A nanobody against the protein component of ribonuclease P

Our target is the protein component of ribonuclease P from Flavobacteriales, part of the enzyme that trims precursor transfer RNAs.

Here is its sequence: MSPTFRKNERLTAPQVMEKLFSEGQSVKQYPFRLHWYSGPEVTQPFQVALSVPKRKVNRAVRRNRIKRKMREAYRLHKEEWLGQVQEPTAAMIVYLDSEDRPLEELERKICVLFEAFLQQQAEREK

And here is our starting binder, a nanobody: QVQLVESGGGLVQAGDSLRLACAASGITDNSYLMGWFRQAPGKEREYIARISGEILFAYYADSVKGRYTISRDNAKNTAYLQMNSLKPEDTANYYCAATKSYSNLRSVSGWSYWGQGTQVTVSS

The site is mostly helical. One stretch of the target presents H77, E80, W81 and Q84, and another runs from R108 to Q119, mixing charged side chains with the nonpolar C111, V112, A116 and L118. The nanobody meets it mainly with its CDR2 and CDR3 loops. Numbering is sequential along each chain, with no antibody scheme. All the structures and binding effects here are computed, so they may be mistaken.

Each design is compared with the best so far, which I call the working design. The residue being mutated is always the binder's, and the partners I name for it are the target's.

We begin with I55→V and N104→G. In CDR2, I55 lies against V112, E115 and A116, with a backbone hydrogen bond to Q119, while N104 in CDR3 has no lasting partner. The pair is predicted to stabilize the complex and becomes the working design. The smaller valine gives up V112 but keeps the rest, and the glycine stays clear of the target. These contacts don't explain the gain, and we can't credit either mutation alone.

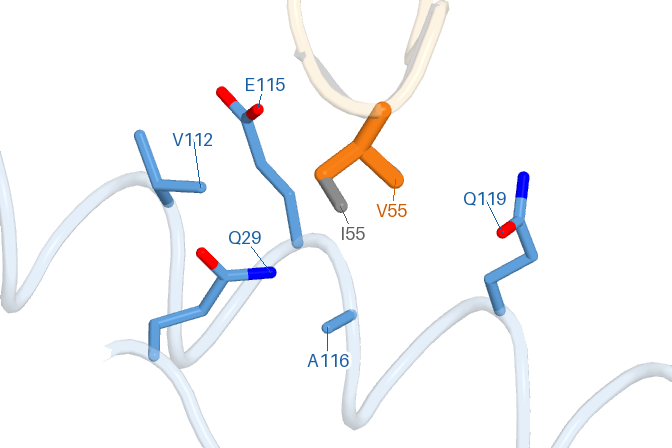
I55→V near target V112, E115, A116 and Q119, with the old side chain gray, the new one orange and target residues blue. Only one of the repeated predictions is pictured each time, with dashes for its possible hydrogen bonds; a bond that most other predictions lack is treated as absent in the text.

Now take E54→D, in CDR2. The glutamate forms a salt bridge with R108 and rests on V112. The result is a large predicted loss, with no reliable placement of the nanobody. Aspartate has the same charge but is one carbon shorter, so this position probably needs the reach to cross V112 and meet the basic residues.

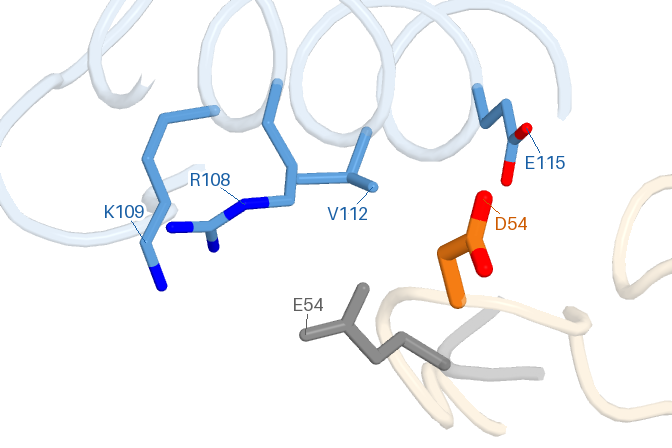
E54→D beside target R108, K109, V112 and E115.

What about F57→G? This CDR2 ring sits against Q84, E115 and L118. The design ranks far worse. Glycine only grazes E115 and Q119, and the binder's Y59 picks up Q84 while losing its hydrogen bond to E115. Removing the ring likely uncovers nonpolar surface around L118, and glycine may loosen the loop too.

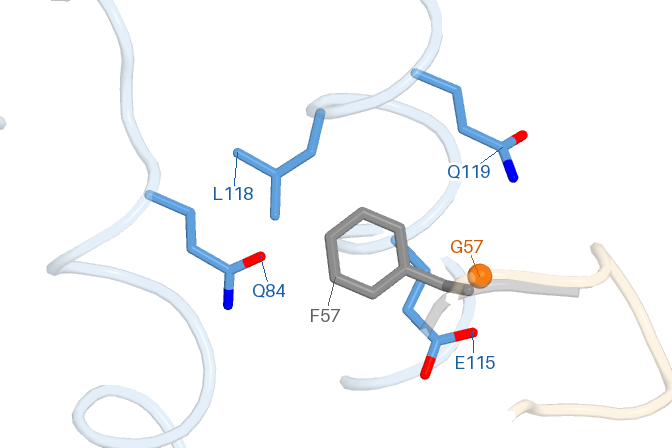
F57→G with target Q84, E115, L118 and Q119.

In CDR3, we try R106→T with S107→R. R106 makes a salt bridge to E80, and S107 has no regular contact. This is predicted to destabilize the complex. Neither new residue holds on to the target, although the binder's V55 now leans on Q119. The lost salt bridge is the likely cost, and an arginine one position along does not restore it.

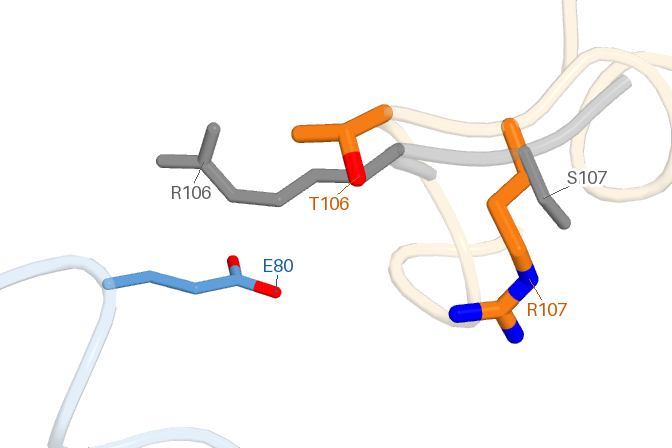
R106→T and S107→R near target E80.

Next come S31→Y, S52→N and F57→L. S31 in CDR1 brushes R108, S52 in CDR2 hydrogen-bonds to E115, and F57 covers Q84, E115 and L118. Together they rank far worse, and the model finds no convincing pose. Leucine may be a poor substitute for a flat ring, or asparagine may crowd the serine's place, but we can't separate the causes.

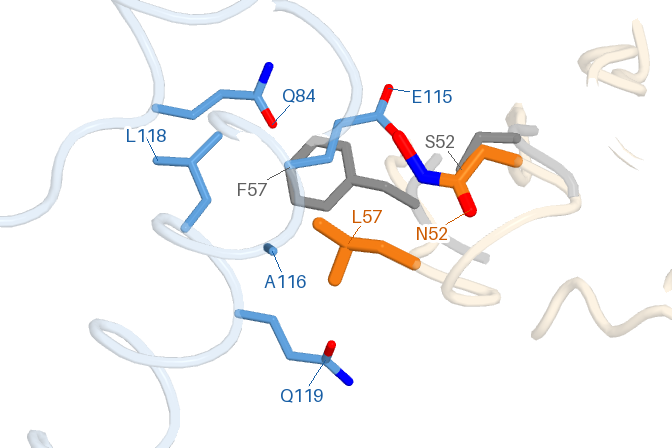
F57→L and S52→N with target Q84, E115, L118 and Q119.

Consider Y59→H, in CDR2, where the tyrosine both lies against E115 and hydrogen-bonds to it. Here we get a predicted gain, and H59 joins the working design. Histidine makes only a light contact with Q84, while the binder's V55 settles against Q119. So the tyrosine's hydrogen bond appears dispensable. Perhaps the smaller ring lets the loop sit more comfortably, though the contacts alone don't establish that.

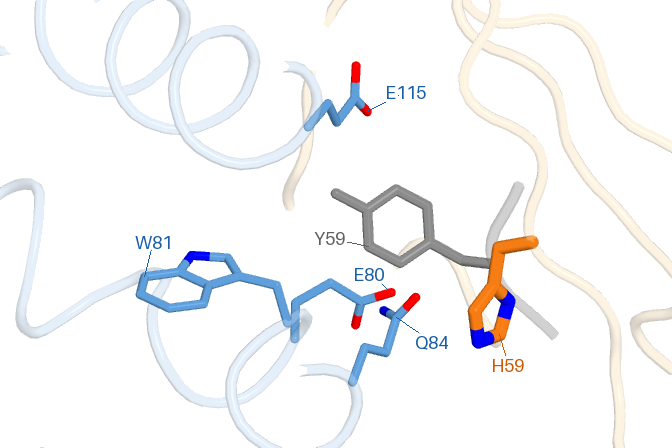
Y59→H among target E80, W81, Q84 and E115.

Our next design combines S31→R, R50→F and F57→V. S31 skims R108, R50 in CDR2 forms a salt bridge with E80, and F57 now rests on E115, L118 and Q119. The predicted loss is large, and no dependable pose emerges. Giving up a charge pair while shrinking the ring could account for it, though no single mutation can be blamed.

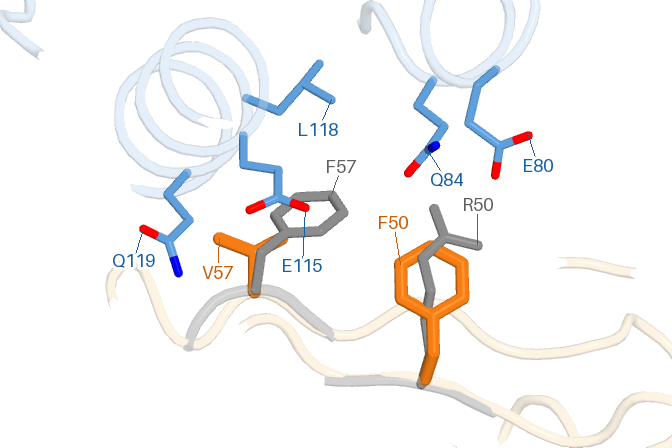
F57→V and R50→F overlaid on the working design's pose, with target E80, Q84, E115 and L118.

Then we have R50→E with Y102→N. R50 pairs with E80, while Y102 in CDR3 lies across R108, C111, V112 and E115 and hydrogen-bonds to that glutamate. This ranks far worse, with no trustworthy arrangement of the two proteins. An acid at 50 would be expected to repel E80, and asparagine offers much less surface than tyrosine. Either could be enough.

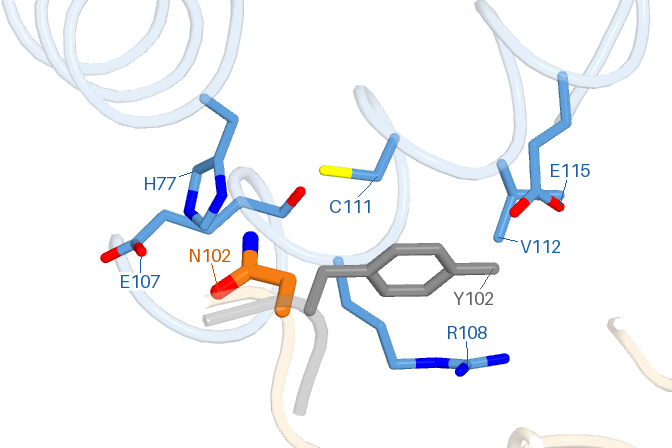
Y102→N overlaid on the working design's pose, with target R108, C111, V112 and E115.

Let's turn to L56→R. This CDR2 leucine hydrogen-bonds to Q119 through its backbone. The ranking is essentially unchanged, so we keep the leucine. Arginine just brushes Q119, and the binder's R50 adds some packing against E80. The side chain at 56 probably contributes little to the interface, which would explain why such a different one is tolerated.

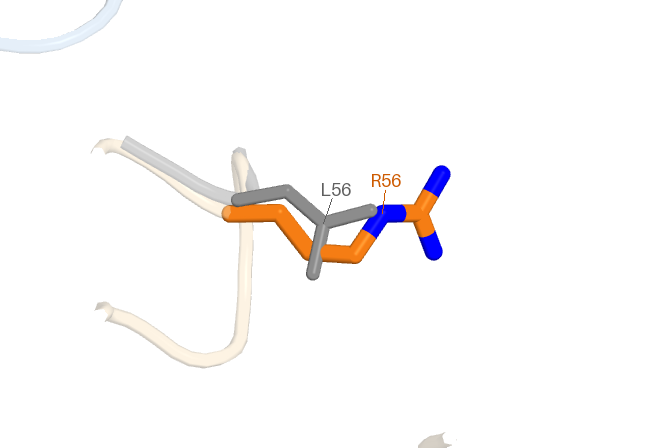
L56→R, with no target residue close enough to be drawn.

Next door, V55→I restores the starting residue. The valine touches E115 and Q119 and has the backbone hydrogen bond to Q119. Predicted stability stays about level, and valine remains. Isoleucine keeps that bond and packs against E115 and A116, while the binder's R50 again rests on E80. Either branched, nonpolar side chain seems to fit.

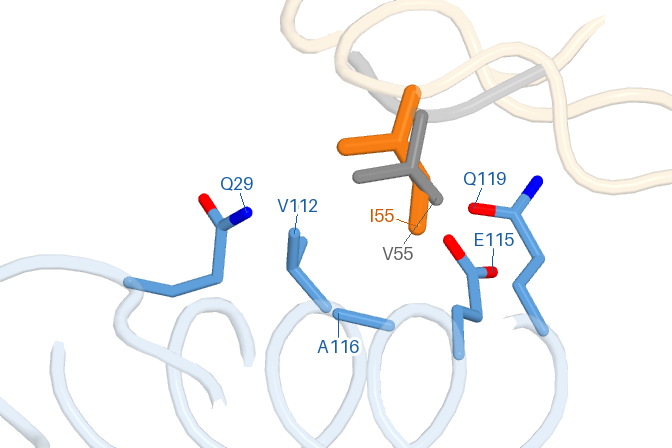
V55→I near target V112, E115, A116 and Q119.

Now we combine S52→V, E54→Q and R106→N. S52 hydrogen-bonds to E115, E54 bridges to R108 and K109 while lying on V112, and R106 pairs with E80. The combination is predicted to destabilize the complex severely, leaving its geometry uncertain. Valine has no hydroxyl and the amides have no charge, so the loss plausibly reflects several polar anchors disappearing at once.

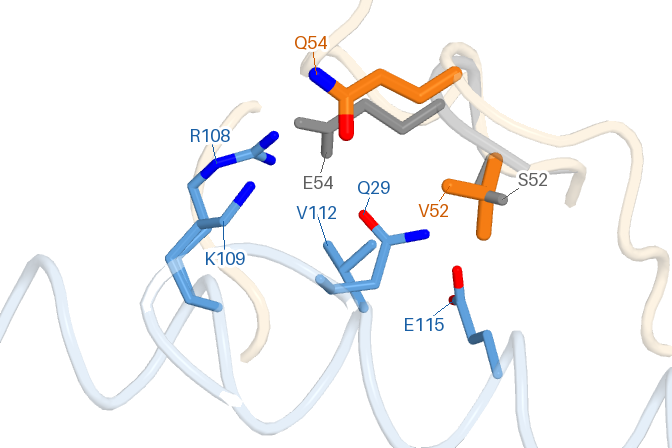
E54→Q and S52→V overlaid on the working design's pose, with target R108, K109, V112 and E115.

Over in CDR1 is L33→I, at a leucine that only just reaches E115. It ranks about the same and is not carried forward. Isoleucine has no persistent contact with the target, which suggests that the leucine's light touch is worth little.

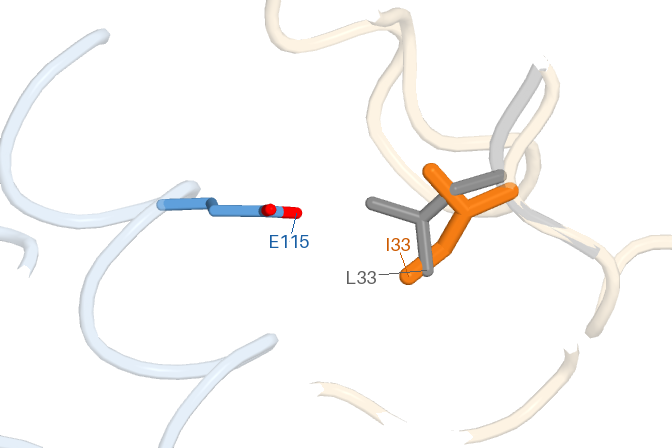
L33→I near target E115.

What happens with Y102→V? Recall that the tyrosine spans R108, C111, V112 and E115, hydrogen-bonding to the last. We see a large predicted loss, and the nanobody can't be placed with confidence. This mutation comes alone, so it tells us about the position itself. A short, branched side chain presumably can't cover that stretch of helix, and valine can't supply the hydrogen bond.

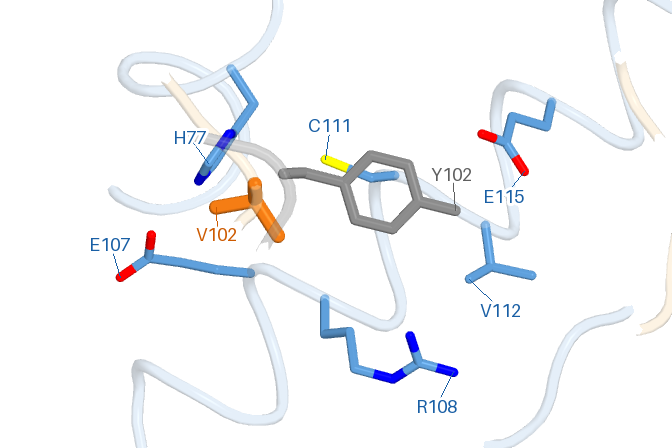
Y102→V overlaid on the working design's pose, with target R108, C111, V112 and E115.

Staying in CDR3, we try L105→W, where the leucine lightly touches E80. This design ranks far worse. Tryptophan does pack against E80, but the binder's R50 abandons its salt bridge there and pairs with E115. The bulky ring probably displaces the arginine, so a new contact comes at the price of a more useful one.

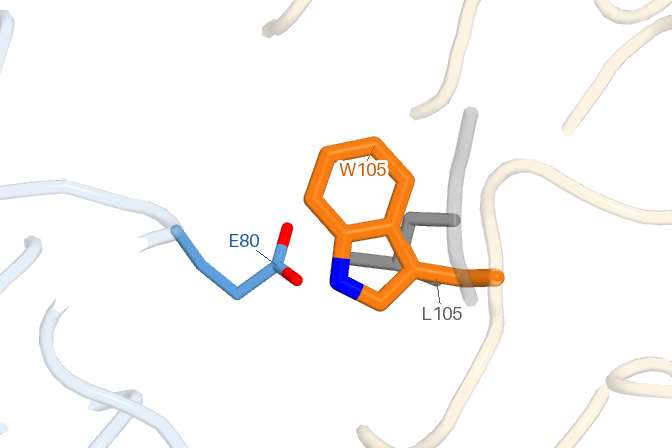
L105→W beside target E80.

Here are S52→T, Y102→F and R106→N together. S52 and Y102 both hydrogen-bond to E115, with the tyrosine also covering the helix, and R106 bridges to E80. The predicted loss is again large, with no credible pose. Phenylalanine keeps the ring but lacks the hydroxyl, threonine adds a methyl group, and asparagine drops the charge. The hydroxyl may matter, but this design doesn't isolate it.

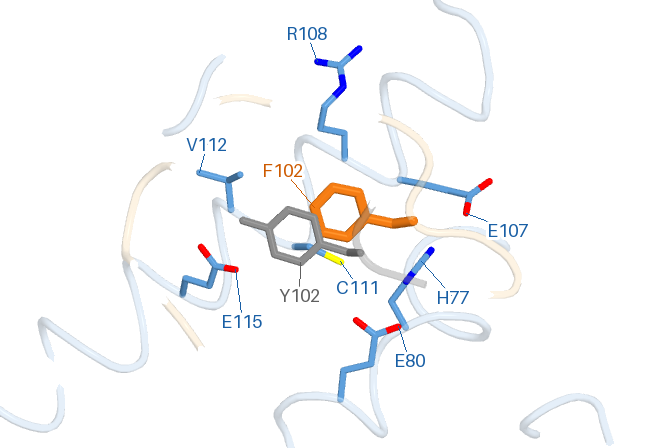
Y102→F with target R108, C111, V112 and E115.

Another design brings R50→P, K100→Y and Y102→K. R50 pairs with E80, K100 in CDR3 grazes R108, and Y102 holds its broad patch around C111 and V112. It ranks far worse, and the binding mode is unresolved. Proline removes the charge at 50 and may distort the backbone, while a tyrosine at 100 seems unable to make up for the other changes.

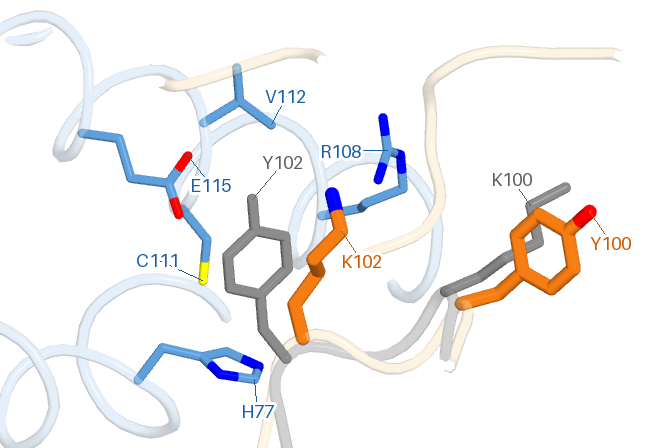
Y102→K and K100→Y overlaid on the working design's pose, with target R108, C111, V112 and E115.

Now consider S31→K, V55→I and L56→R. S31 brushes R108, V55 touches E115 and Q119, and the backbones of both V55 and L56 hydrogen-bond to Q119. The set is predicted to stabilize the complex and becomes the working design. K31 packs against R108 despite their like charges, I55 lies on E115 and A116, and R56 skims Q119, without those backbone bonds. The mutations at 55 and 56 were each neutral alone, which points toward the lysine or a joint effect. Its long carbon chain may add useful packing, but the contacts give no clear explanation.

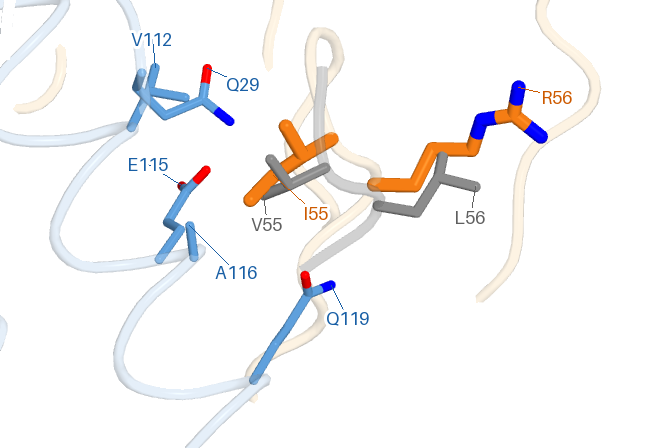
V55→I and L56→R near target V112, E115, A116 and Q119.

That is our best design, and it ranks far better than the start, with a confidently predicted interface. It carries S31→K, L56→R, Y59→H and N104→G, with isoleucine back at 55.

Its sequence is: QVQLVESGGGLVQAGDSLRLACAASGITDNKYLMGWFRQAPGKEREYIARISGEIRFAHYADSVKGRYTISRDNAKNTAYLQMNSLKPEDTANYYCAATKSYSGLRSVSGWSYWGQGTQVTVSS

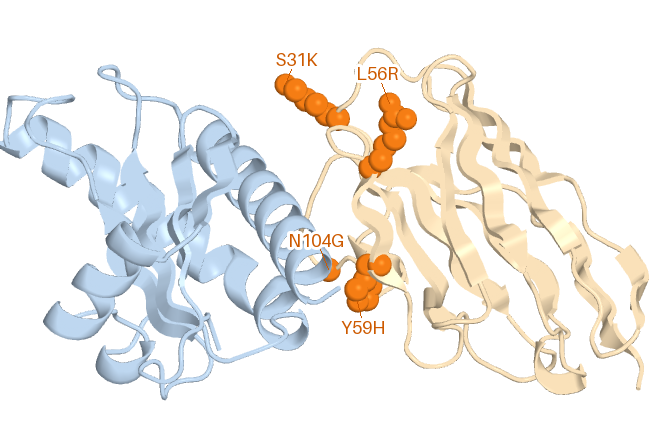
The whole final complex, with the target pale blue, the binder pale orange and side chains that differ from the start as orange spheres.

So what does this target want? The predictions favor two aromatic anchors on the binder: Y102, which ends up against the target's W81, C111 and E115, and F57, over E115, L118 and Q119. They favor a full-length glutamate at 54, reaching across V112 toward R108 and K109. They also favor keeping R50 and R106 opposite the target's E80, and the small hydroxyl of S52 beside E115, although those three were only ever changed alongside other residues.

Around that core there is more freedom. The predictions accept valine or isoleucine at 55, leucine or arginine at 56, and leucine or isoleucine at 33, and they prefer histidine to tyrosine at 59. K31 and G104 belong to improved designs without being tested alone. What they advise against is stripping away either anchor ring, shortening the acid at 54, giving up the salt bridges to E80, or crowding that glutamate with a bulky residue at 105.